# Divalent Cation Tolerance Protein and a 63-Residue Minibinder: Questions About Side Chains

The target is the divalent cation tolerance protein from Butyrivibrio sp. INlla16, and the chain modelled here may be one domain of it.

Target sequence: MYKIETFIPKESLQVIRQALLEVDAGHIGNYRGCLSYYPVTGVWFSEEGSNPTIGRQGEWSEEPELKVEVNVEDANKDRTVEAIRRFHPYEEPVINVIKLDTGDSAAFKRIKEMETILDTALQKLGAEDIEELKAYQPEIDRLAAYYSSQDWKDDFALDEAGKLPADLKRGVLSEDGIYNMLERYKELLDSID

Starting binder sequence: RKPLTLKEYVRRALSYARGDITDEEAEEAYELAKEYIDSPFAEEYNGEFGLAVFAVVRRLERQ

Folding the sequences together gives this model.
Amino acid sequence: MYKIETFIPKESLQVIRQALLEVDAGHIGNYRGCLSYYPVTGVWFSEEGSNPTIGRQGEWSEEPELKVEVNVEDANKDRTVEAIRRFHPYEEPVINVIKLDTGDSAAFKRIKEMETILDTALQKLGAEDIEELKAYQPEIDRLAAYYSSQDWKDDFALDEAGKLPADLKRGVLSEDGIYNMLERYKELLDSID
Amino acid sequence: RKPLTLKEYVRRALSYARGDITDEEAEEAYELAKEYIDSPFAEEYNGEFGLAVFAVVRRLERQ
């Protein structure tokens, strides 16, 4: 994943948004058109040989601008840079392309995988689908092993530290979410015989 | 920093799809962009050239 940044006059915000939408930049899960922007002061010195429209040779200049940031998948990086450059109002636009290290991506993947197991088990329990639950036992065992693991403790600590995405479903990290499912399953099995 | 003139802006935006364009093609695109800016709806874009350029480029790409 990449973060792409550019600097524009505030009047260019809508054309840059249109250009980004056209190439589907800022598509994150079920949300599209995701971008951030904030005011900055652009500062530069115009050297001899420059041909400035704003400012003069041999002088410092300051102008209000917007810094625009958008996250894109690797496959969409080049299209996004091209779209920005194409519709940018400056002759030599600044476009920064930054490779993101998503640090805890393995933890996010693990949590998502365990949440799928929990949701599936709860669905089967709600339906009292005993044959399906017995067939699903290997995945339930993986979830139970996760609950007692160091990985669960590490993932729980990430959540307490506010380091998990706000939209990541994480019922598996509640103190008793996995426990309550396992107890319901045990109670259901005990009731059959 | 140097903002593009309207003609330079539309020329660059159009050339991404067509490669180097002729001065005649750039002039035609510039005249269309001026018509867009002079329209009664130009104020919806706060007088900004960018949306006019976007609209003209998309119109000409359909040809």
């Amino acid at each position: 994943m990449y973060k792409i940044e550019t600097f524009i006059p505030k009047e260019s915000l809508q054309v840059i948004r249109q250009a980004l939408l056209e190439v589907d930049a800022g598509h994150i899960g079920n949300y599209r058109g995701c971008l951030s922007y904030y005011p900055v002061t652009g500062v530069w010195f115009s050297e001899e040989g420059s041909n400035p429209t704003i400012g003069r040779q041999g002088e410092w200049s300051e102008e209000p601008e917007l810094k625009v940031e958008v996250n894109v998948e690797d496959a969409n990086k080049d299209r996004t840079v091209e779209a920005i450059r194409r519709f940018h109002p400056y002759e030599e636009p600044v476009i920064n392309v930054i490779k993101l290290d998503t640090g805890d991506s393995a933890a996010f993947k693990r949590i998502k995988e365990m949440e799928t197991i929990l949701d599936t088990a709860l669905q089967k329990l709600g339906a009292e689908d005993i044959e399906e639950l017995k067939a699903y036992q290997p995945e339930i065992d993986r979830l139970a092993a996760y609950y007692s693991s160091q990985d669960w403790k590490d993932d729980f600590a990430l959540d307490e530290a506010g380091k998990l995405p706000a939209d990541l479903k994480r019922g598996v990290l509640s103190e008793d979410g996995i426990y309550n499912m396992l107890e319901r399953y045990k109670e259901l099995l005990d009731s059959i015989d | 920093r140097k903002p593009l003139t309207l003609k330079e802006y539309v020329r660059r935006a159009l050339s991404y799809a067509r490669g180097d364009i002729t001065d005649e093609e750039a002039e035609e695109a510039y005249e269309l962009a001026k018509e867009y800016i002079d329209s009664p709806f130009a104020e919806e874009y706060n007088g900004e050239f960018g949306l006019a350029v976007f609209a003209v480029v998309r119109r000409l790409e359909r040809q």

Every structure here is a model and every outcome a prediction scored from such models; nothing was measured, and whether any of these designs really binds is unknown.

1. What happens when A17, on the binder's first helix, becomes the larger isoleucine (A17I)? The change is predicted to destabilize the complex, so the starting design remains the parent sequence. A17 sits at the edge of the interface, only just reaching the target's R86. With isoleucine there, the model no longer gives a placement that can be trusted, so no new contacts can be read. A likely reason is size: a bulkier side chain may crowd a spot where alanine fits.

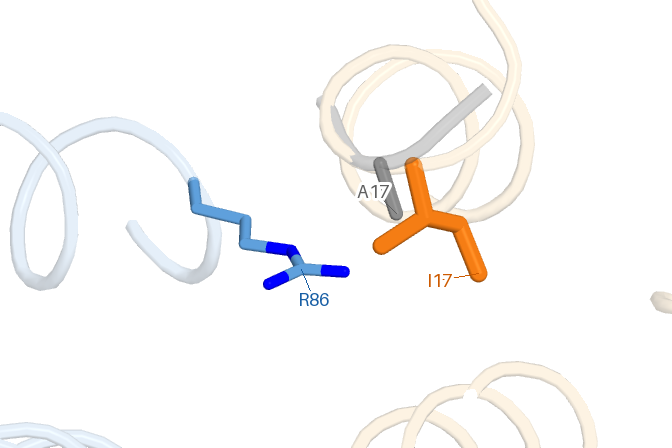
Close-up of A17I, with the old side chain in gray, the new one in orange and the target's R86 in blue. In every panel, a dashed line is a polar contact in that particular model; the description keeps to bonds found in a majority of the models.

2. Can the aromatic and charged positions facing the target be exchanged together, as Y9F/F54W/E61W? This step brings a large predicted loss, and the parent sequence stays as it was. In the parent, Y9 on helix 1 hydrogen-bonds through its side chain to the backbone of the target's F87 and lies against F87, H88 and P89. On helix 3, F54 nestles among the target's V15, Q18, E22 and F87, while E61 forms a salt bridge with the target's R86. The new model is too uncertain to show what replaces these. Phenylalanine has no hydroxyl and tryptophan no negative charge, so polar links were probably given up, but the step cannot say which change did the harm.

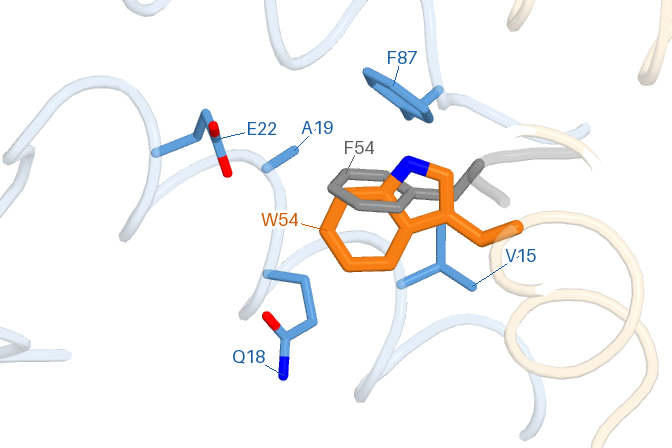
Close-up of F54W, with the target's V15, Q18, A19, E22 and F87.

3. What if two neighbors on helix 1 and one residue on helix 3 change at once, as R12Y/A13I/L51K? Binding is predicted to weaken greatly, and none of the three is kept. R12 is a busy residue: its side chain hydrogen-bonds to the backbone of the target's R85, H88, Y90 and E91. Beside it, A13 rests on the target's F87 and its backbone hydrogen-bonds to R86, while L51 covers the target's Q14 and V15. No dependable interface is modelled for the triple variant. One plausible factor is that L51K puts a charge where an apolar side chain had met V15, though the three effects cannot be separated.

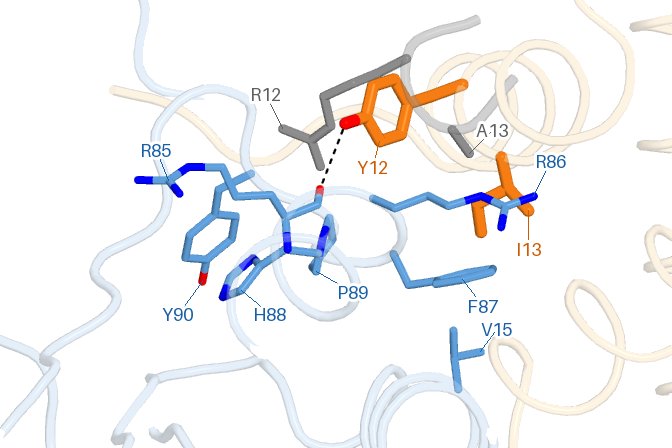
Close-up of R12Y and A13I, with the target's V15, R85, R86, F87, H88, P89 and Y90.

4. How does the complex respond to P3L/V57A, one change in the binder's opening loop and one on helix 3? The pair is predicted to stabilize the complex, and both changes pass into the parent sequence. P3 touched the target's T53 and Y90. L3 keeps those neighbors, adds I54 and P89, and gains a backbone hydrogen bond to T53. Next door, R1 picks up backbone pairing with the target's T53 and I54. A57, though smaller than valine, still rests on the target's F87, and E48 loses its touch on S12. Leucine's flexible apolar side chain may suit the loop better than proline, but the step does not separate the two changes.

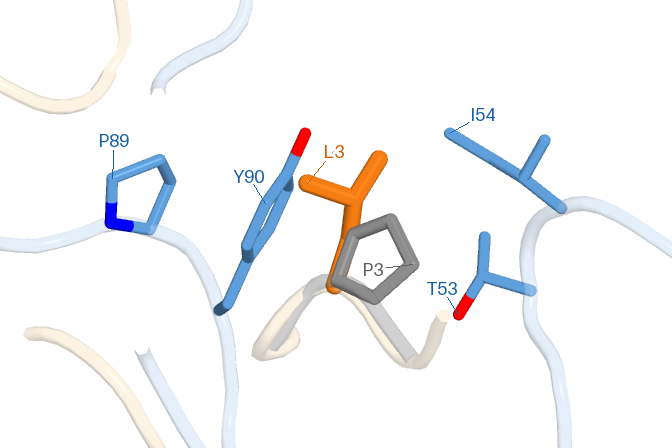
Close-up of P3L, with the target's T53, I54, P89 and Y90.

5. Would larger or more apolar side chains serve at three scattered positions, as R1I/Y16W/A57W? The prediction is a severe loss, so the parent sequence is unchanged. R1 had been lying on the target's W44 and Y90, pairing through its backbone with T53 and I54, and holding a salt bridge with E65. Y16, on helix 1, lay against the target's E82, R85 and R86, and A57 against F87. The model offers no firm position for any of the replacements. Isoleucine cannot form the salt bridge with E65, which may be part of the cost; how much belongs to either tryptophan is unknown.

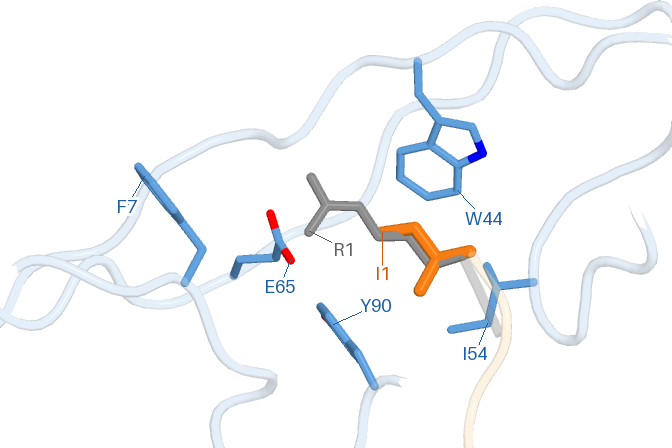
Close-up of R1I, with the target's F7, W44, I54, E65 and Y90.

6. What do two adjacent enlargements on helix 3, V53I/F54W, do? They are predicted to destabilize the complex strongly, and neither is carried forward. V53 touches the target's F87, and F54 fills a place among V15, Q18, E22 and F87. After the changes the interface can no longer be modelled with confidence. Both new side chains are bigger than the old, so crowding is a reasonable guess. F54W has now appeared in two heavily weakened combinations, which casts suspicion on it without proving the case.

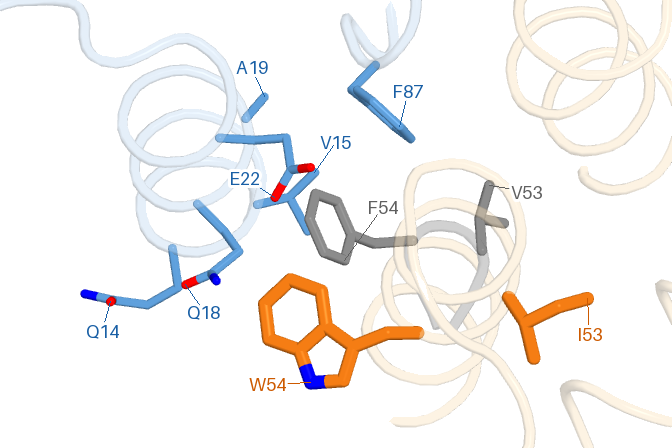
Close-up of F54W and V53I, with the target's Q14, V15, Q18, A19, E22 and F87.

7. Does it matter if position 3 returns to proline while a glutamate on helix 3 is shortened, as L3P/E61D? Hardly: predicted binding is about level with the parent sequence, which is kept. P3 still meets the target's T53 and Y90 but gives up the contacts with I54 and P89 and the backbone hydrogen bond to T53. R1 loses its backbone pairing with T53 and I54, and V53 its touch on F87. In return, Y45 hydrogen-bonds to the target's S12 and reaches P89, and F54 reaches A19. D61 keeps the salt bridge with R86, as its retained negative charge would allow. The earlier gain therefore cannot safely be credited to leucine at position 3.

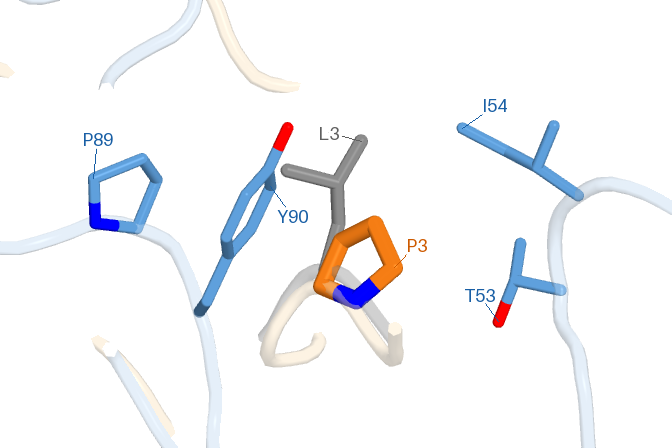
Close-up of L3P, with the target's T53, I54, P89 and Y90.

8. What does a single added methyl group do on helix 3, in G50A? It is predicted to strengthen binding, and A50 joins the parent sequence. G50 lay close to the target's V15 with little to offer it; A50 makes a proper apolar contact there. Elsewhere, Y45 gains a hydrogen bond to the target's S12 and a contact with P89, and F54 reaches A19. Against that, L3 lets go of P89, L4 of Y90 and V53 of F87. Since this change was made alone, the gain belongs to it, and the small apolar surface now facing V15 is the likeliest reason.

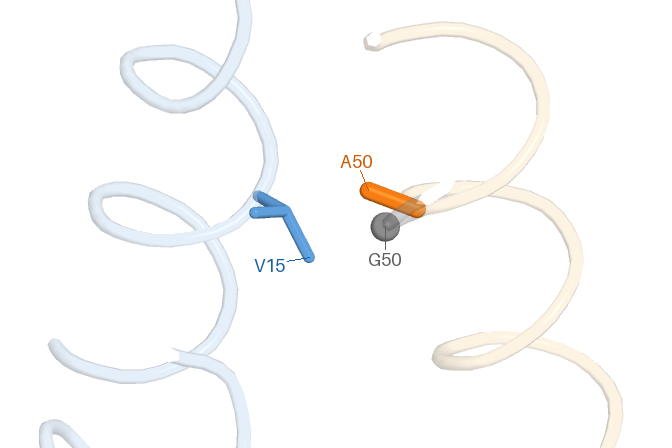
Close-up of G50A, with the target's V15.

9. What comes of combining A26V on helix 2 with G47A and R58M on helix 3? The result is a large predicted gain, and all three changes enter the parent sequence. Position 26 has no lasting contact with the target before or after. G47 scarcely met the target's E11, whereas A47 rests against it. R58 had a salt bridge with the target's E22; M58 gives that up but stays against E22 and adds contact with F87, while the binder's R62 now forms a salt bridge with E22. An uncharged, apolar side chain may suit the neighborhood of F87 better than arginine, but the three changes share the credit.

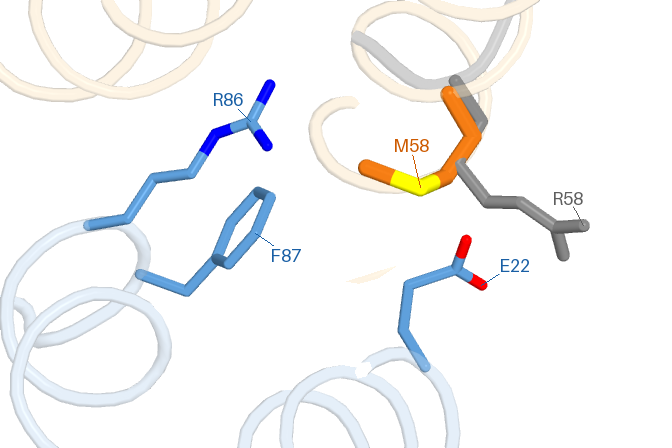
Close-up of R58M, with the target's E22, R86 and F87.

10. Is anything altered by removing a negative charge from a loop, in D20N? Predicted binding stays essentially where it was, and the parent sequence keeps D20. Neither the aspartate nor the asparagine has a steady contact with the target. That fits the flat outcome: a residue this far from the partner has little direct means of affecting it.

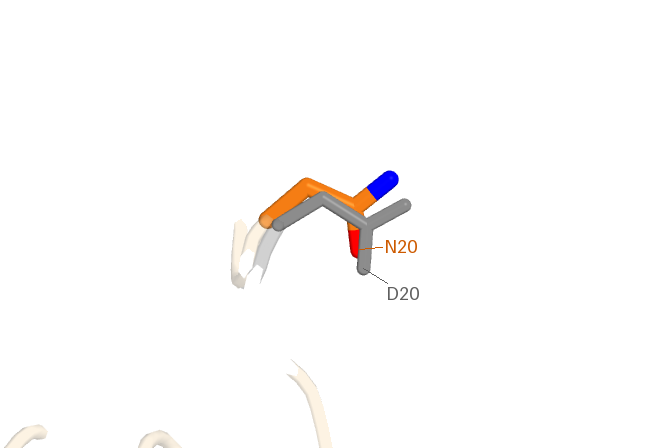
Close-up of D20N, where no target residue is close enough to be drawn.

11. Can the apolar residues L4 and L51 be reshaped while a loop residue becomes histidine, as L4V/N46H/L51I? This is predicted to weaken binding severely, and nothing is retained. L4 pairs through its backbone with the target's P89 and lies on E91. N46 only grazes E11, and L51 covers Q14 and V15. The variant's interface cannot be modelled reliably. Valine and isoleucine are still apolar, so greasiness alone does not explain the loss; their branched shape may fit less well, but N46H could also contribute.

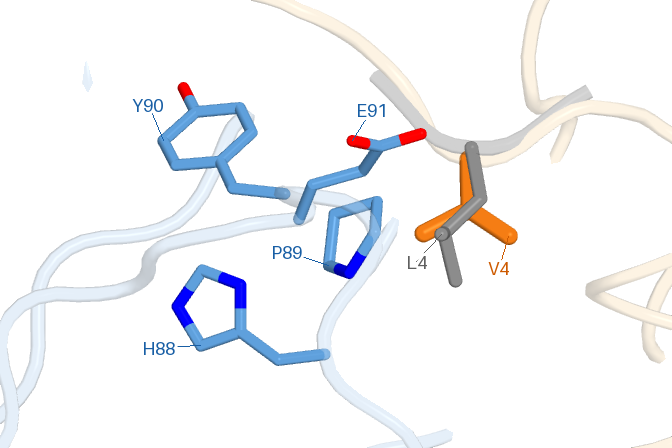
Close-up of L4V, with the target's H88, P89, Y90 and E91.

12. What if leucine and its isomer are tried at two contact points, as L3I/A13L? The complex is predicted to be much less stable, and the parent sequence stands. L3 touches the target's T53, I54 and Y90 and has a backbone hydrogen bond to T53. A13 sits on F87, with its own backbone hydrogen bond to R86. No trustworthy arrangement emerges for the new pair. L13 is considerably larger than alanine, so crowding near F87 is possible, yet L3I cannot be cleared.

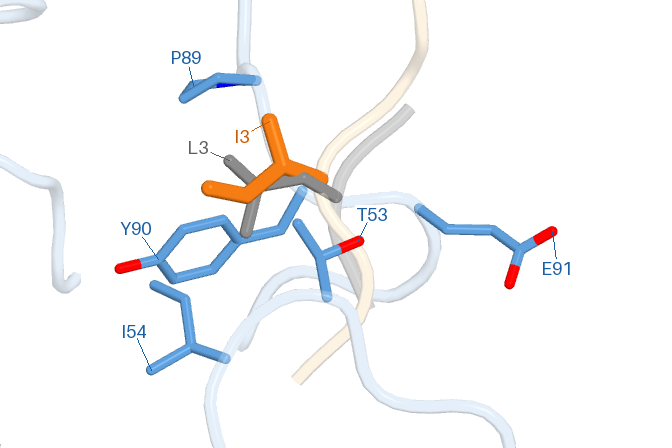
Close-up of L3I, with the target's T53, I54, P89, Y90 and E91.

13. How does an acidic residue fare on helix 1 in place of a tyrosine, in Y16E? It is predicted to destabilize the complex, and Y16 stays. The tyrosine lies against the target's E82 and R86. E16 still touches R86, but its negative charge now sits near that of E82, and this repulsion is the probable cost. L4 gains contact with P89, while R12 loses its hydrogen bond to the backbone of H88.

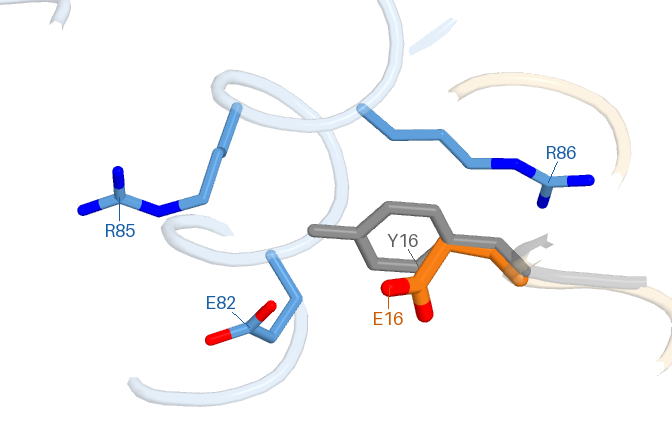
Close-up of Y16E, with the target's E82, R85 and R86.

14. And if the same tyrosine becomes a small, neutral amide, in Y16N? Little changes in the prediction, and the parent sequence is kept. N16 only brushes the target's R86 and loses E82 altogether. L4 gains P89, while Y45 lets go of E11 and R62 of its salt bridge with E22. So the tyrosine's contacts seem dispensable here. Having no charge to set against E82, asparagine avoids the problem suspected for glutamate.

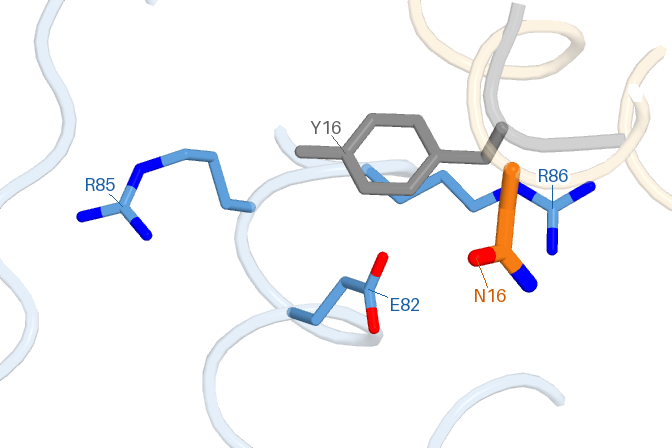
Close-up of Y16N, with the target's E82, R85 and R86.

15. What follows from reversing a charge near the end of helix 3, in R62E? The predicted effect is negligible, and R62 remains. The arginine's salt bridge with the target's E22 disappears, and E62 makes no steady contact at all; L4 gains a touch on P89. The salt bridge looks helpful on paper, yet its loss costs little, perhaps because the new glutamate stays clear of E22.

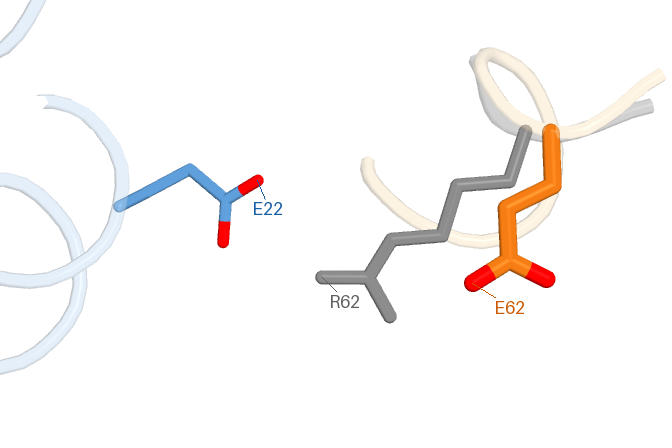
Close-up of R62E, with the target's E22.

16. Do two positions away from the target matter, as K7R/Y36T? Predicted binding is nearly identical, and neither change is adopted. K7 on helix 1 and Y36 on helix 2 have no steady contact with the target, and nor do their replacements. With no direct role at the interface, a neutral outcome is unsurprising.

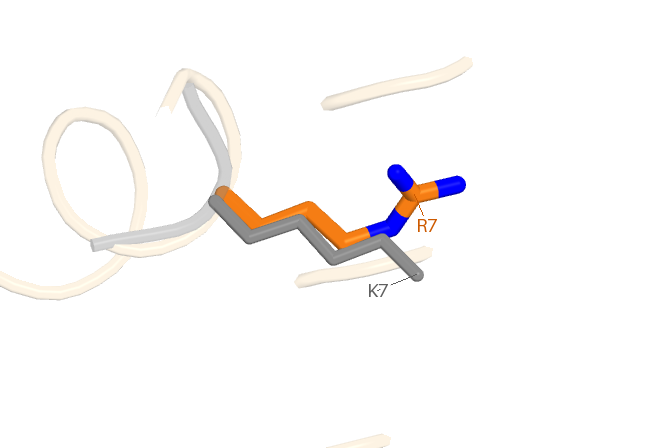
Close-up of K7R, where no target residue is close enough to be drawn.

Which sequence stands at the end? It is the parent sequence reached with A26V/G47A/R58M, which also carries P3L, V57A and G50A. Its interface is modelled with confidence, and its binding is predicted to be far stronger than the starting design's.

Final binder sequence: RKLLTLKEYVRRALSYARGDITDEEVEEAYELAKEYIDSPFAEEYNAEFALAVFAVAMRLERQ

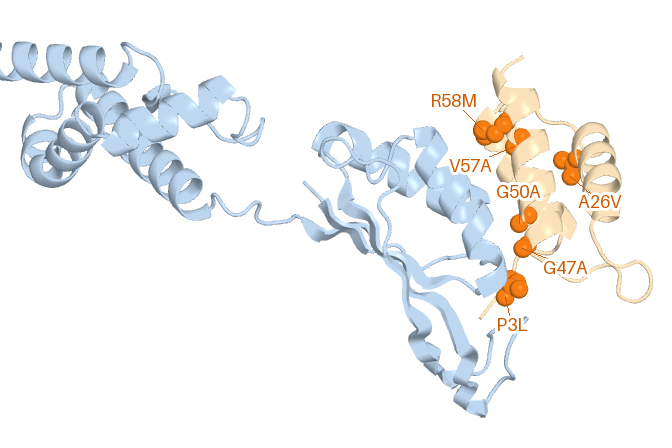
The whole final complex, with the target in pale blue, the binder in pale orange and the side chains that differ from the start as orange spheres.

What does this target want from a binder? The predictions favor an opening loop that pairs through its backbone with the target's T53, I54, P89 and E91, led by a positive residue at position 1 to meet E65. Position 3 accepts leucine or proline with little difference, though that comparison included E61D. On helix 1, they favor keeping Y9 and R12, whose side chains hydrogen-bond to target backbone, and small residues at 13 and 17. Only A17I was tested alone; the evidence at 9, 12 and 13 comes from combinations. Position 16 can be tyrosine or asparagine, but an acid beside E82 is best avoided.

On helix 3, alanine at 50 is the clearest single gain. Alanine at 47 and methionine at 58 arrived together with A26V, so their separate worth is open. Leucine at 51, phenylalanine at 54 and a small residue at 57 are the safer choices, since larger, charged or reshaped substitutes appeared only in strongly weakened combinations. An acid at 61 suits R86, while the charge at 62 seems optional. Above all, the predictions advise against adding bulk where the fit is already close, and expect little from changes that never reach the target.